# Designing a nanobody against a FeoA domain protein

The target is a FeoA domain protein from Lachnospiraceae: MAYVPLCQLREGQYGIIRSITCSKEEKPYKQAILQRFLDLGFCEETPIQCINTGIFHNPHAYKIRGSVLAIRNEDAAFILVEPLAENCKL

The starting nanobody, numbered sequentially: QWQLVESGGGLVQAGGSLRLSCTASGFTVSSYLMGWYRQTAGNEREWVAFINTDGSTSYADSVKGRFTISRDNAKNTVYLQMNSLKPEDTAVYYCAAFDTSRRRRRGSYKIYWGQGTPVTVSS

The two are predicted to dock like this:
């Protein structure tokens, strides 16, 4: 099983969320950041798609559970996904 | 207690090579996702490479073809071989271990970091 950070998905590419953590282990606000991602559906085995990398390539836009979210690369670097083939469609 | 100790950083000329080592204690490197991140001044940490439990590897586009991650299970050590170094590779390099024993809480886990080993690539 091969993991990459979420921010490495190519535009249009799908991945399966395998694991999530915040960018640092800080007590209260890091737990809140983790809870926010979990509340947004960043659960294990959930499909996610990079839909737009934008002109500045940070943040990237992602589609998950029918919603579109912008996630900074600094945060996405710590969301682990199993990438699917670039031409795979879910 | 899990510990990671990086070594092998230093000053090197552009076009040169450097090999970083990350020796683990308290756990077996082949049982967990291991990786390297790097950080430049004023920026957050950037992903460089992963080596998975099954031995498969992945690399950031900026280093692909120049860097190789590997592990030696007998020495409980992960390596980053860095070839064709460029000034933009200048950073503090951090080894990371992903403690998947805690993922049972619906995908949350802890990352263990080394203290970092600085690499400077001069032009």
């Amino acid at each position: 099983m091969a993991y990459v950070p979420l921010c490495q998905l190519r535009e249009g590419q799908y991945g399966i969320i395998r694991s999530i953590t915040c960018s640092k282990e800080e007590k209260p606000y890091k737990q809140a950041i983790l809870q926010r991602f979990l509340d947004l559906g960043f659960c294990e085995e959930t499909p996610i798609q990079c839909i737009n990398t934008g002109i500045f390539h940070n943040p990237h836009a992602y589609k998950i559970r029918g919603s579109v979210l912008a996630i900074r690369n600094e945060d996405a670097a710590f969301i682990l996904v199993e990438p699917l083939a670039e031409n795979c469609k879910l | 207690q899990w510990q990671l100790v990086e070594s092998g950083g230093g000053l090197v000329q552009a076009g040169g090579s450097l090999r970083l080592s990350c020796t683990a204690s308290g756990f077996t490197v082949s049982s967990y996702l291991m990786g390297w991140y790097r950080q430049t001044a004023g920026n957050e940490r950037e992903w460089v490479a992963f080596i998975n439990t099954d031995g498969s590897t992945s690399y950031a586009d900026s280093v692909k073809g120049r860097f190789t991650i590997s592990r030696d299970n007998a020495k409980n050590t992960v390596y980053l071989q860095m070839n064709s170094l460029k000034p933009e590779d200048t950073a503090v390099y951090y080894c990371a271990a992903f403690d998947t024993s805690r993922r049972r809480r619906r995908g949350s886990y802890k990352i263990y970091w080394g203290q970092g080993t600085p690499v400077t690539v001069s032009s």

All structures and binding outcomes here are computed predictions, not measurements.

## The charged residues of CDR3

Problem: Briefly, what does R103N do to binding?

Solution: Little, by prediction, so the starting design remains the current lead. Binder Arg103 forms a salt bridge with target Glu44 and a hydrogen bond to the backbone of target Arg18. The shorter, neutral asparagine holds neither, though a new backbone bond between binder Tyr109 and target Cys22 may compensate.

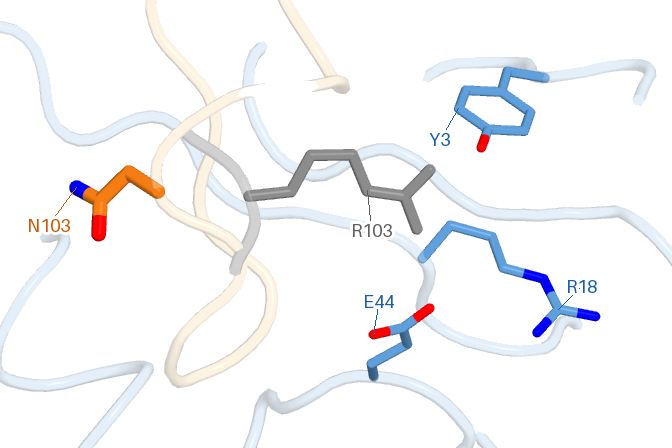
R103N, with the old side chain gray, the new one orange, and target Tyr3, Arg18 and Glu44 blue. These views use one predicted model apiece and draw its polar contacts as dashes; the text counts only contacts that most of the models share.

Problem: Is the K110R candidate better, worse or tied?

Solution: A predicted tie, and the swap is dropped. Binder Lys110 lies against target Glu25 in a salt bridge. Arginine keeps the charge but finds no lasting partner, suggesting that this pairing contributes little here.

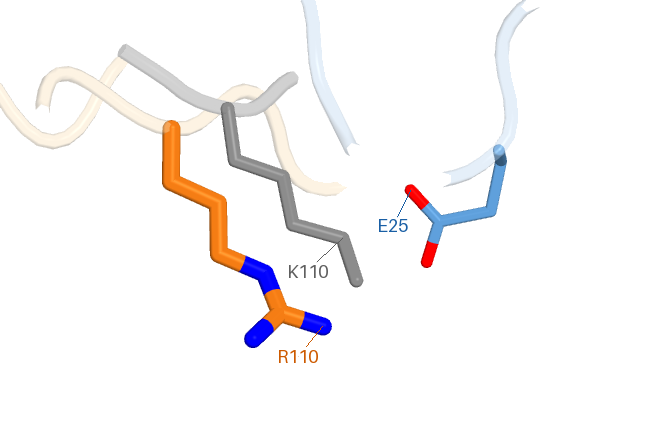
K110R beside target Glu25.

## The CDRs and the target's hydrophobic surface

Problem: L33F+S56F makes a better binder than the current lead. Agree or disagree?

Solution: Disagree; predicted binding is far worse. Leu33 in CDR1 rests against target Tyr3 and Leu80, while Ser56 in CDR2 grazes target Ala2. With both phenylalanines, the binder cannot be placed reliably. Crowding is plausible, but neither swap can be singled out.

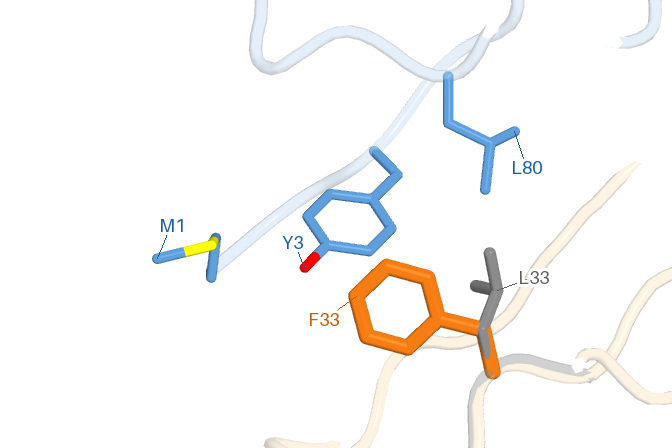
L33F laid onto the earlier pose, with target Met1, Tyr3 and Leu80.

Problem: Would I111L bind more weakly than the current lead, or more strongly?

Solution: More strongly, the prediction says, and it becomes the current lead. Both side chains at this CDR3 position touch target Phe78, and the backbone of binder Tyr109 gains a hydrogen bond to target Ser19. Moving the branch point away from the backbone may let the loop settle better.

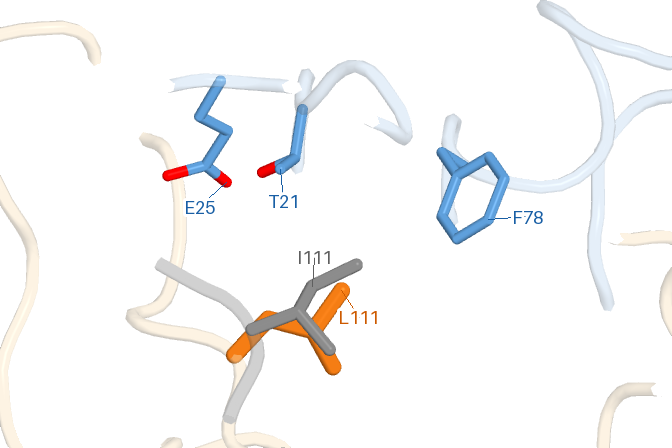
I111L among target Thr21, Glu25 and Phe78.

## CDR2 and the target's N-terminus

Problem: In a word or two, how does N52W affect binding?

Solution: It severely impairs predicted binding. Binder Asn52 sits against target Ala2 and hydrogen-bonds to the backbone of target Tyr3. Tryptophan yields no dependable arrangement of the complex, probably because its large ring cannot replace a small amide so near the target's main chain.

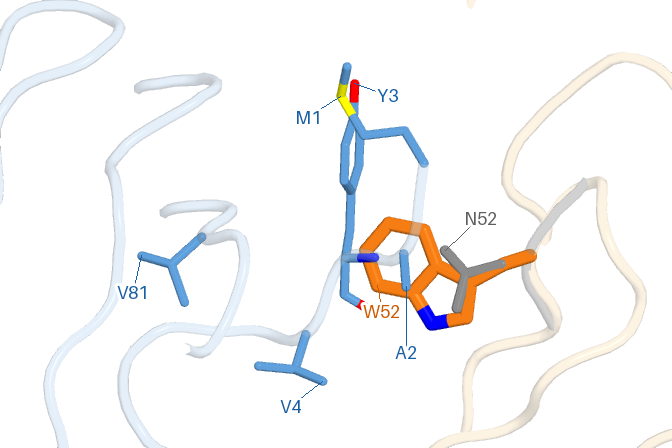
N52W laid onto the earlier pose, with target Met1 through Val4 and Val81.

Problem: Which tag fits S58T: better, worse or tie?

Solution: Worse, as modelled. Binder Ser58 only brushes target Tyr3 and Val4, whereas threonine makes fuller contact with Val4. Elsewhere, binder Trp113 gains a hydrogen bond to target Glu26, and binder Arg106 leaves target Leu38. These mixed changes do not clearly explain the decline.

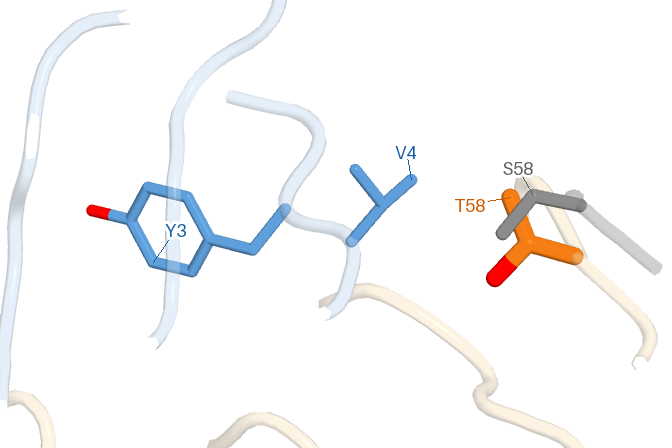
S58T beside target Tyr3 and Val4.

## CDR3 along the target's strand

Problem: Suppose someone claims that Y109T beats the current lead. Do you agree?

Solution: Yes, it is predicted to bind better and is carried forward. Binder Tyr109 contacts target Tyr3, Ser19 and Leu80. Threonine gives up that reach but hydrogen-bonds to target Ser19, touches Thr21, and pairs its backbone with those of Ile20 and Cys22. Binder Leu111 also gains a backbone bond to target Cys22. Beta-branched residues favor extended chains, which may encourage this pairing.

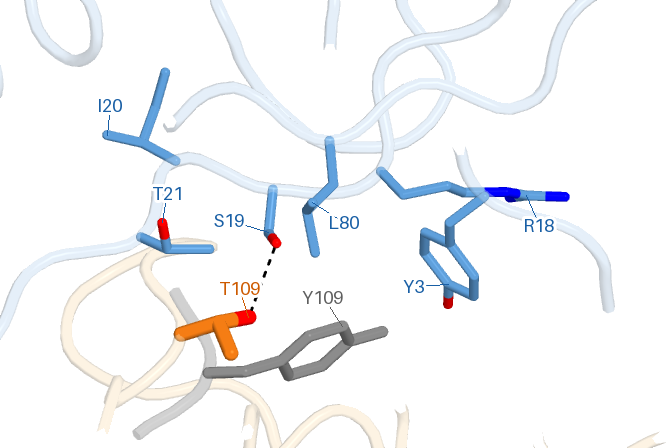
Y109T with target Tyr3, Arg18 through Thr21, and Leu80.

Problem: Would L111Y weaken binding or strengthen it?

Solution: It is expected to weaken it greatly. Binder Leu111 nestles against target Cys22, Ser23 and Phe78. Tyrosine contacts target Thr21 and Cys22 but loses Phe78, and binder Thr109 loses its bonds to target Ser19 and Ile20. Despite gains elsewhere, the larger ring seems to disturb the strand pairing.

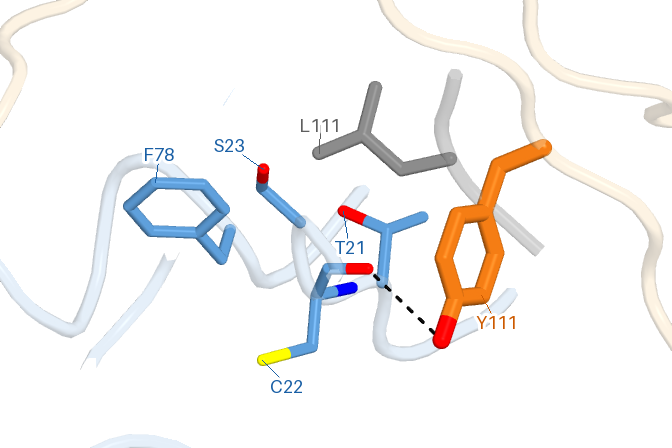
L111Y among target Thr21, Cys22, Ser23 and Phe78.

Problem: Briefly, T109F+L111D and binding?

Solution: Badly impaired, by prediction. Binder Phe109 has no stable contact, and Asp111 hydrogen-bonds to target Thr21 instead of covering Phe78. Both positions lose their backbone pairing. Aspartate is a poor chemical match for a hydrophobic patch, though its share of the loss is unknown.

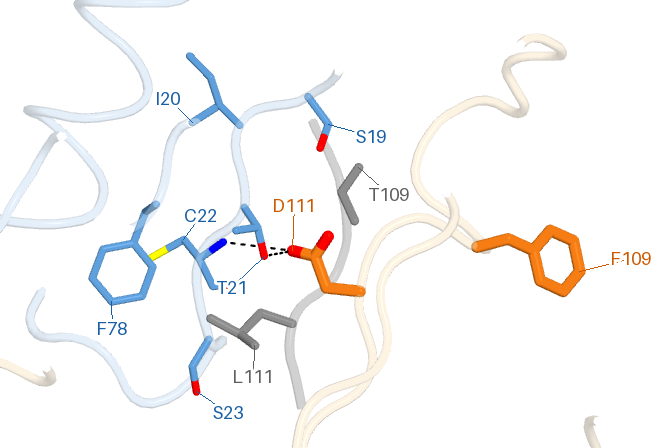
T109F+L111D with target Ser19 through Ser23 and Phe78.

Problem: Tag T109Y+L111D as better, worse or tie.

Solution: Worse by a wide computed margin, and the binder shifts on the target. Its Tyr109 now meets target Arg18 and Glu44, while its Asp111 again bonds to target Thr21. The strand pairing is gone. Aspartate is common to this candidate and the previous one, making it a suspect, but it is not tested alone.

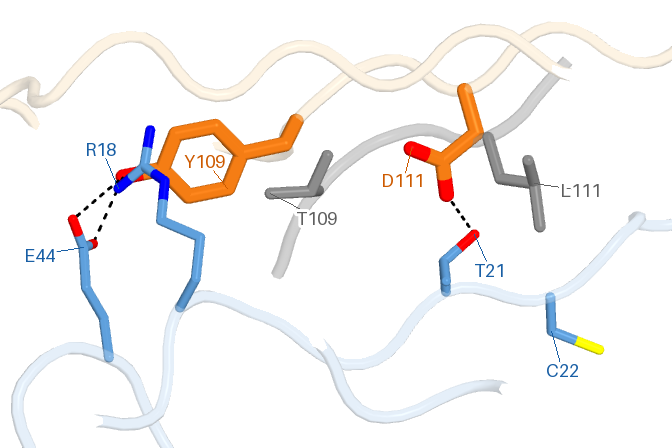
T109Y+L111D, with the old binder laid onto the new pose, near target Arg18, Thr21, Cys22 and Glu44.

## The CDR2 and CDR3 sides of the interface

Problem: The claim is that S58N+T109V outperforms the current lead. Agree or disagree?

Solution: Agree; modelled binding improves, and both swaps are kept. Binder Asn58 settles against target Val4, which serine only skims. Binder Val109 leans on target Ser19, keeps the backbone pairing with Ile20 and bonds through its backbone to Thr21, although the pairing with Cys22 is lost. Binder Arg104 gains a salt bridge to target Glu25, and binder Arg103 bonds to the backbone of target Arg18. The credit belongs to the swaps jointly.

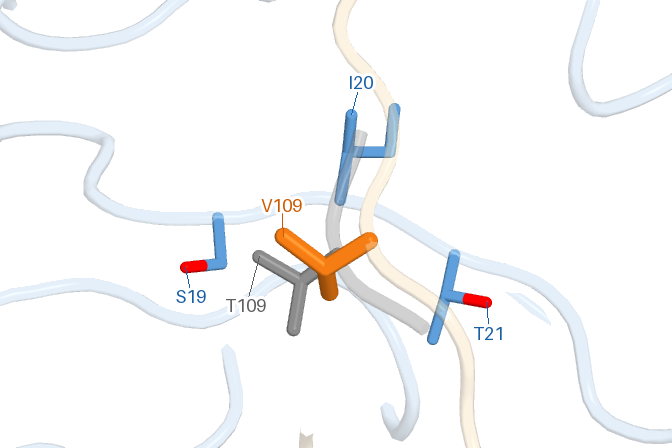
T109V beside target Ser19, Ile20 and Thr21.

Problem: Would D54S bind more weakly or more strongly?

Solution: Much more weakly, by prediction. Binder Asp54 hydrogen-bonds to the backbone of target Met1, and serine keeps no steady contact. The carboxylate's reach, and perhaps its charge, appear to suit the start of the target chain.

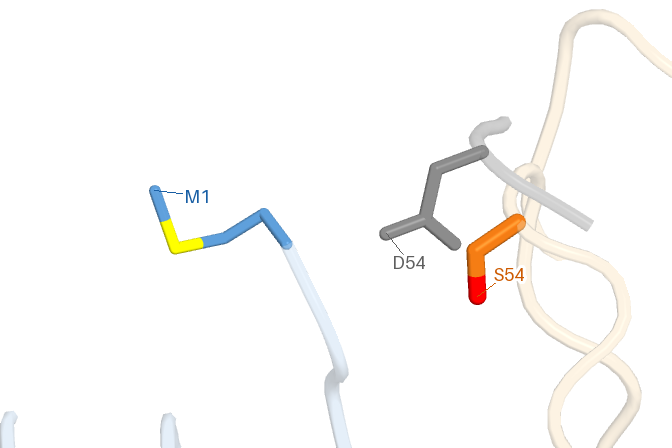
D54S beside target Met1.

Problem: In short, what does R104T do to binding?

Solution: It impairs predicted binding. Threonine cannot replace the salt bridge from binder Arg104 to target Glu25, and binder Lys110 loses its bridge to the same residue. A long, positive side chain probably helps hold the loop by this acidic spot.

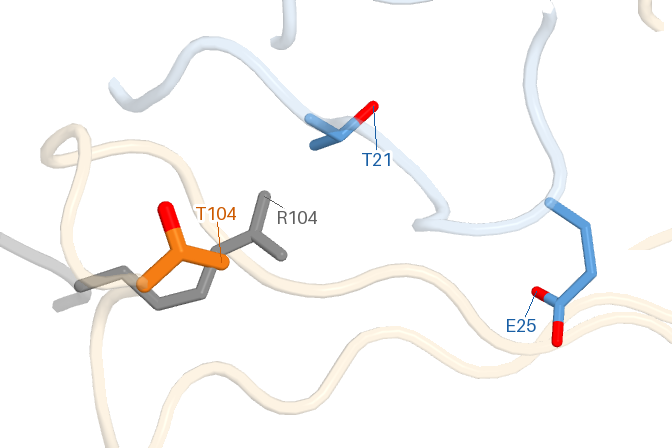
R104T near target Thr21 and Glu25.

Problem: Better, worse or tie for S56R?

Solution: Far worse, as computed. Binder Arg56 presses against target Ala2, which serine hardly reaches. CDR3 gains backbone bonds to target Cys22, but its Arg104 parts from target Glu25 and its Ser108 from target Ile20. Extra bulk in CDR2 may alter how the whole binder sits.

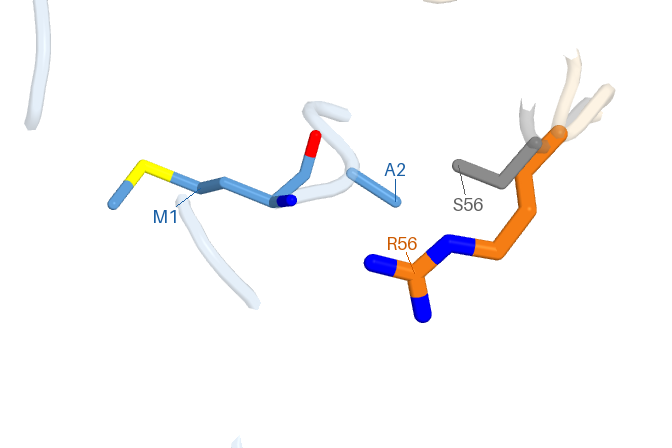
S56R beside target Met1 and Ala2.

Problem: S56I gives a better binder than the current lead. Do you agree?

Solution: No, it is predicted to be far worse. Binder Ser56 lightly touches target Ala2, and with isoleucine there is no trustworthy placement from which to read contacts. Since charged and hydrophobic replacements both fare badly, size is the likelier problem.

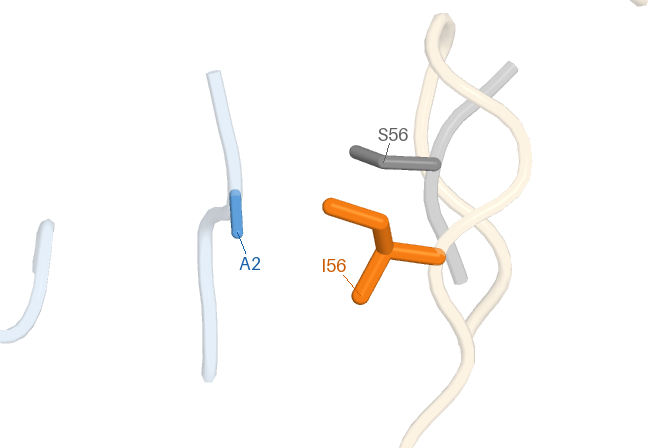
S56I beside target Ala2.

Problem: Should V109S give weaker binding or stronger?

Solution: Weaker, according to the prediction. Binder Ser109 hydrogen-bonds to target Ser19 and pairs with the backbones of Ile20 and Cys22. However, valine's packing against Ser19 disappears, as do the links from binder Arg103 to target Arg18 and from binder Arg104 to target Glu25. The added hydrogen bonds apparently cannot make up for a branched side chain.

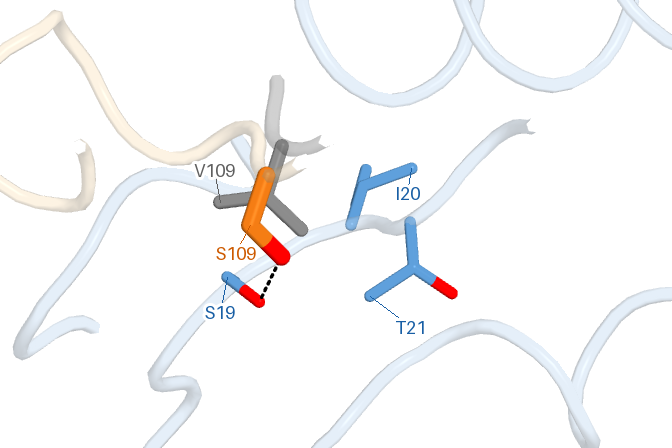
V109S with target Ser19, Ile20 and Thr21.

Problem: Briefly, how does R103I+R106G change binding?

Solution: Predicted binding falls sharply. Binder Ile103 touches target Tyr3 and Arg18 but cannot form arginine's salt bridge with target Glu44. Binder Gly106 gives up the contact with target Leu38 and may loosen the loop. The earlier tie for R103N points toward the glycine, but that was a different swap in a different lead.

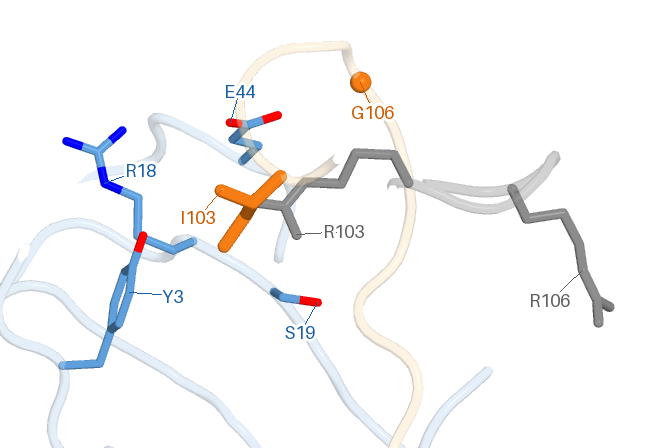
R103I+R106G, with the old binder laid onto the new pose, near target Tyr3, Arg18, Ser19 and Glu44.

Problem: How would you tag N58V+S108G: better, worse or tie?

Solution: Much worse, as modelled. Binder Val58 keeps asparagine's contact with target Val4. Binder Ser108 fits against target Ile20 and Leu34, whereas glycine merely grazes Ile20. Lost packing and added flexibility could be responsible, as could beta-branching at binder position 58, which S58T also introduces.

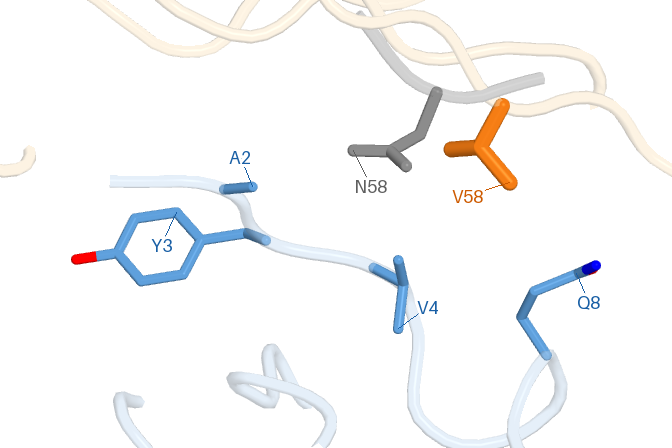
N58V among target Ala2, Tyr3, Val4 and Gln8.

## CDR1 and CDR2 around target Tyr3

Problem: L33M+N52H improves on the current lead. Agree or disagree?

Solution: Disagree; computed binding is far worse. Binder Met33 keeps target Tyr3 and adds Leu80, while binder His52 retains asparagine's contacts and also lies against target Tyr3. These local contacts do not explain the drop, though binder Arg104 again loses its salt bridge to target Glu25.

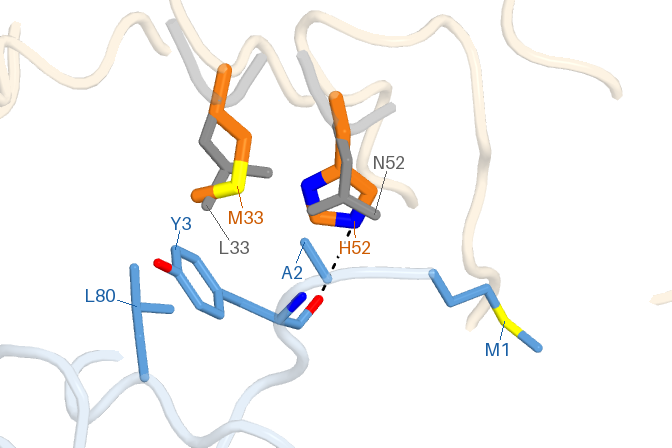
L33M+N52H with target Met1, Ala2, Tyr3 and Leu80.

## The whole interface

The best design carries S58N+Y109V+I111L relative to the start. It is predicted to bind far better than the starting nanobody, and its interface is modelled with confidence.

Its sequence is: QWQLVESGGGLVQAGGSLRLSCTASGFTVSSYLMGWYRQTAGNEREWVAFINTDGSTNYADSVKGRFTISRDNAKNTVYLQMNSLKPEDTAVYYCAAFDTSRRRRRGSVKLYWGQGTPVTVSS

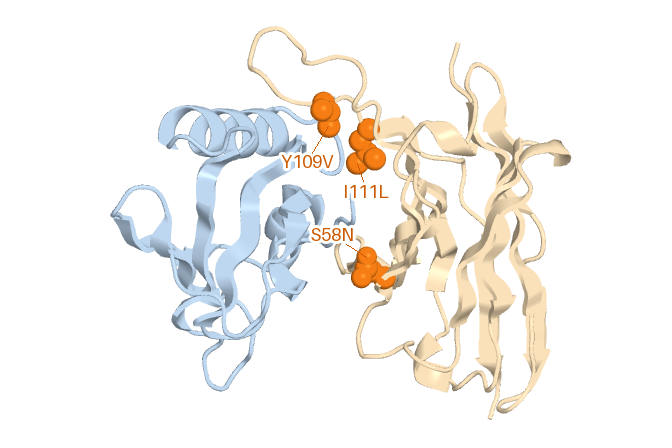
The final complex, with the target pale blue, the binder pale orange and the changed side chains as orange spheres.

What does this target want from a binder? The predictions favor a CDR3 that runs along target Ser19 to Thr21, with a compact, beta-branched valine or threonine at binder position 109 and leucine at 111 against target Phe78. They also favor binder Arg104 opposite target Glu25 and, on the weaker evidence of paired swaps, keeping binder Arg106 and Ser108. Binder positions 103 and 110 each tolerate the single swap tried.

At the target's N-terminus, they favor small polar binder residues: Asn52 and Asp54 to bond with the target backbone, serine at 56, and asparagine at 58, whose separate contribution is unknown. Binder Leu33 covers target Tyr3. Binder Tyr37, Trp47, Phe50, Phe98 and Trp113 supply aromatic contacts, while binder Glu44 and Asp61 form salt bridges, though no swap tests these aromatic and acidic positions.

The predictions argue against bulk at binder positions 52 and 56, threonine at 58, and tyrosine at 111, and less certainly against aspartate at 111 or glycine at 106 and 108. Here they favor modest side chains that let the two backbones meet.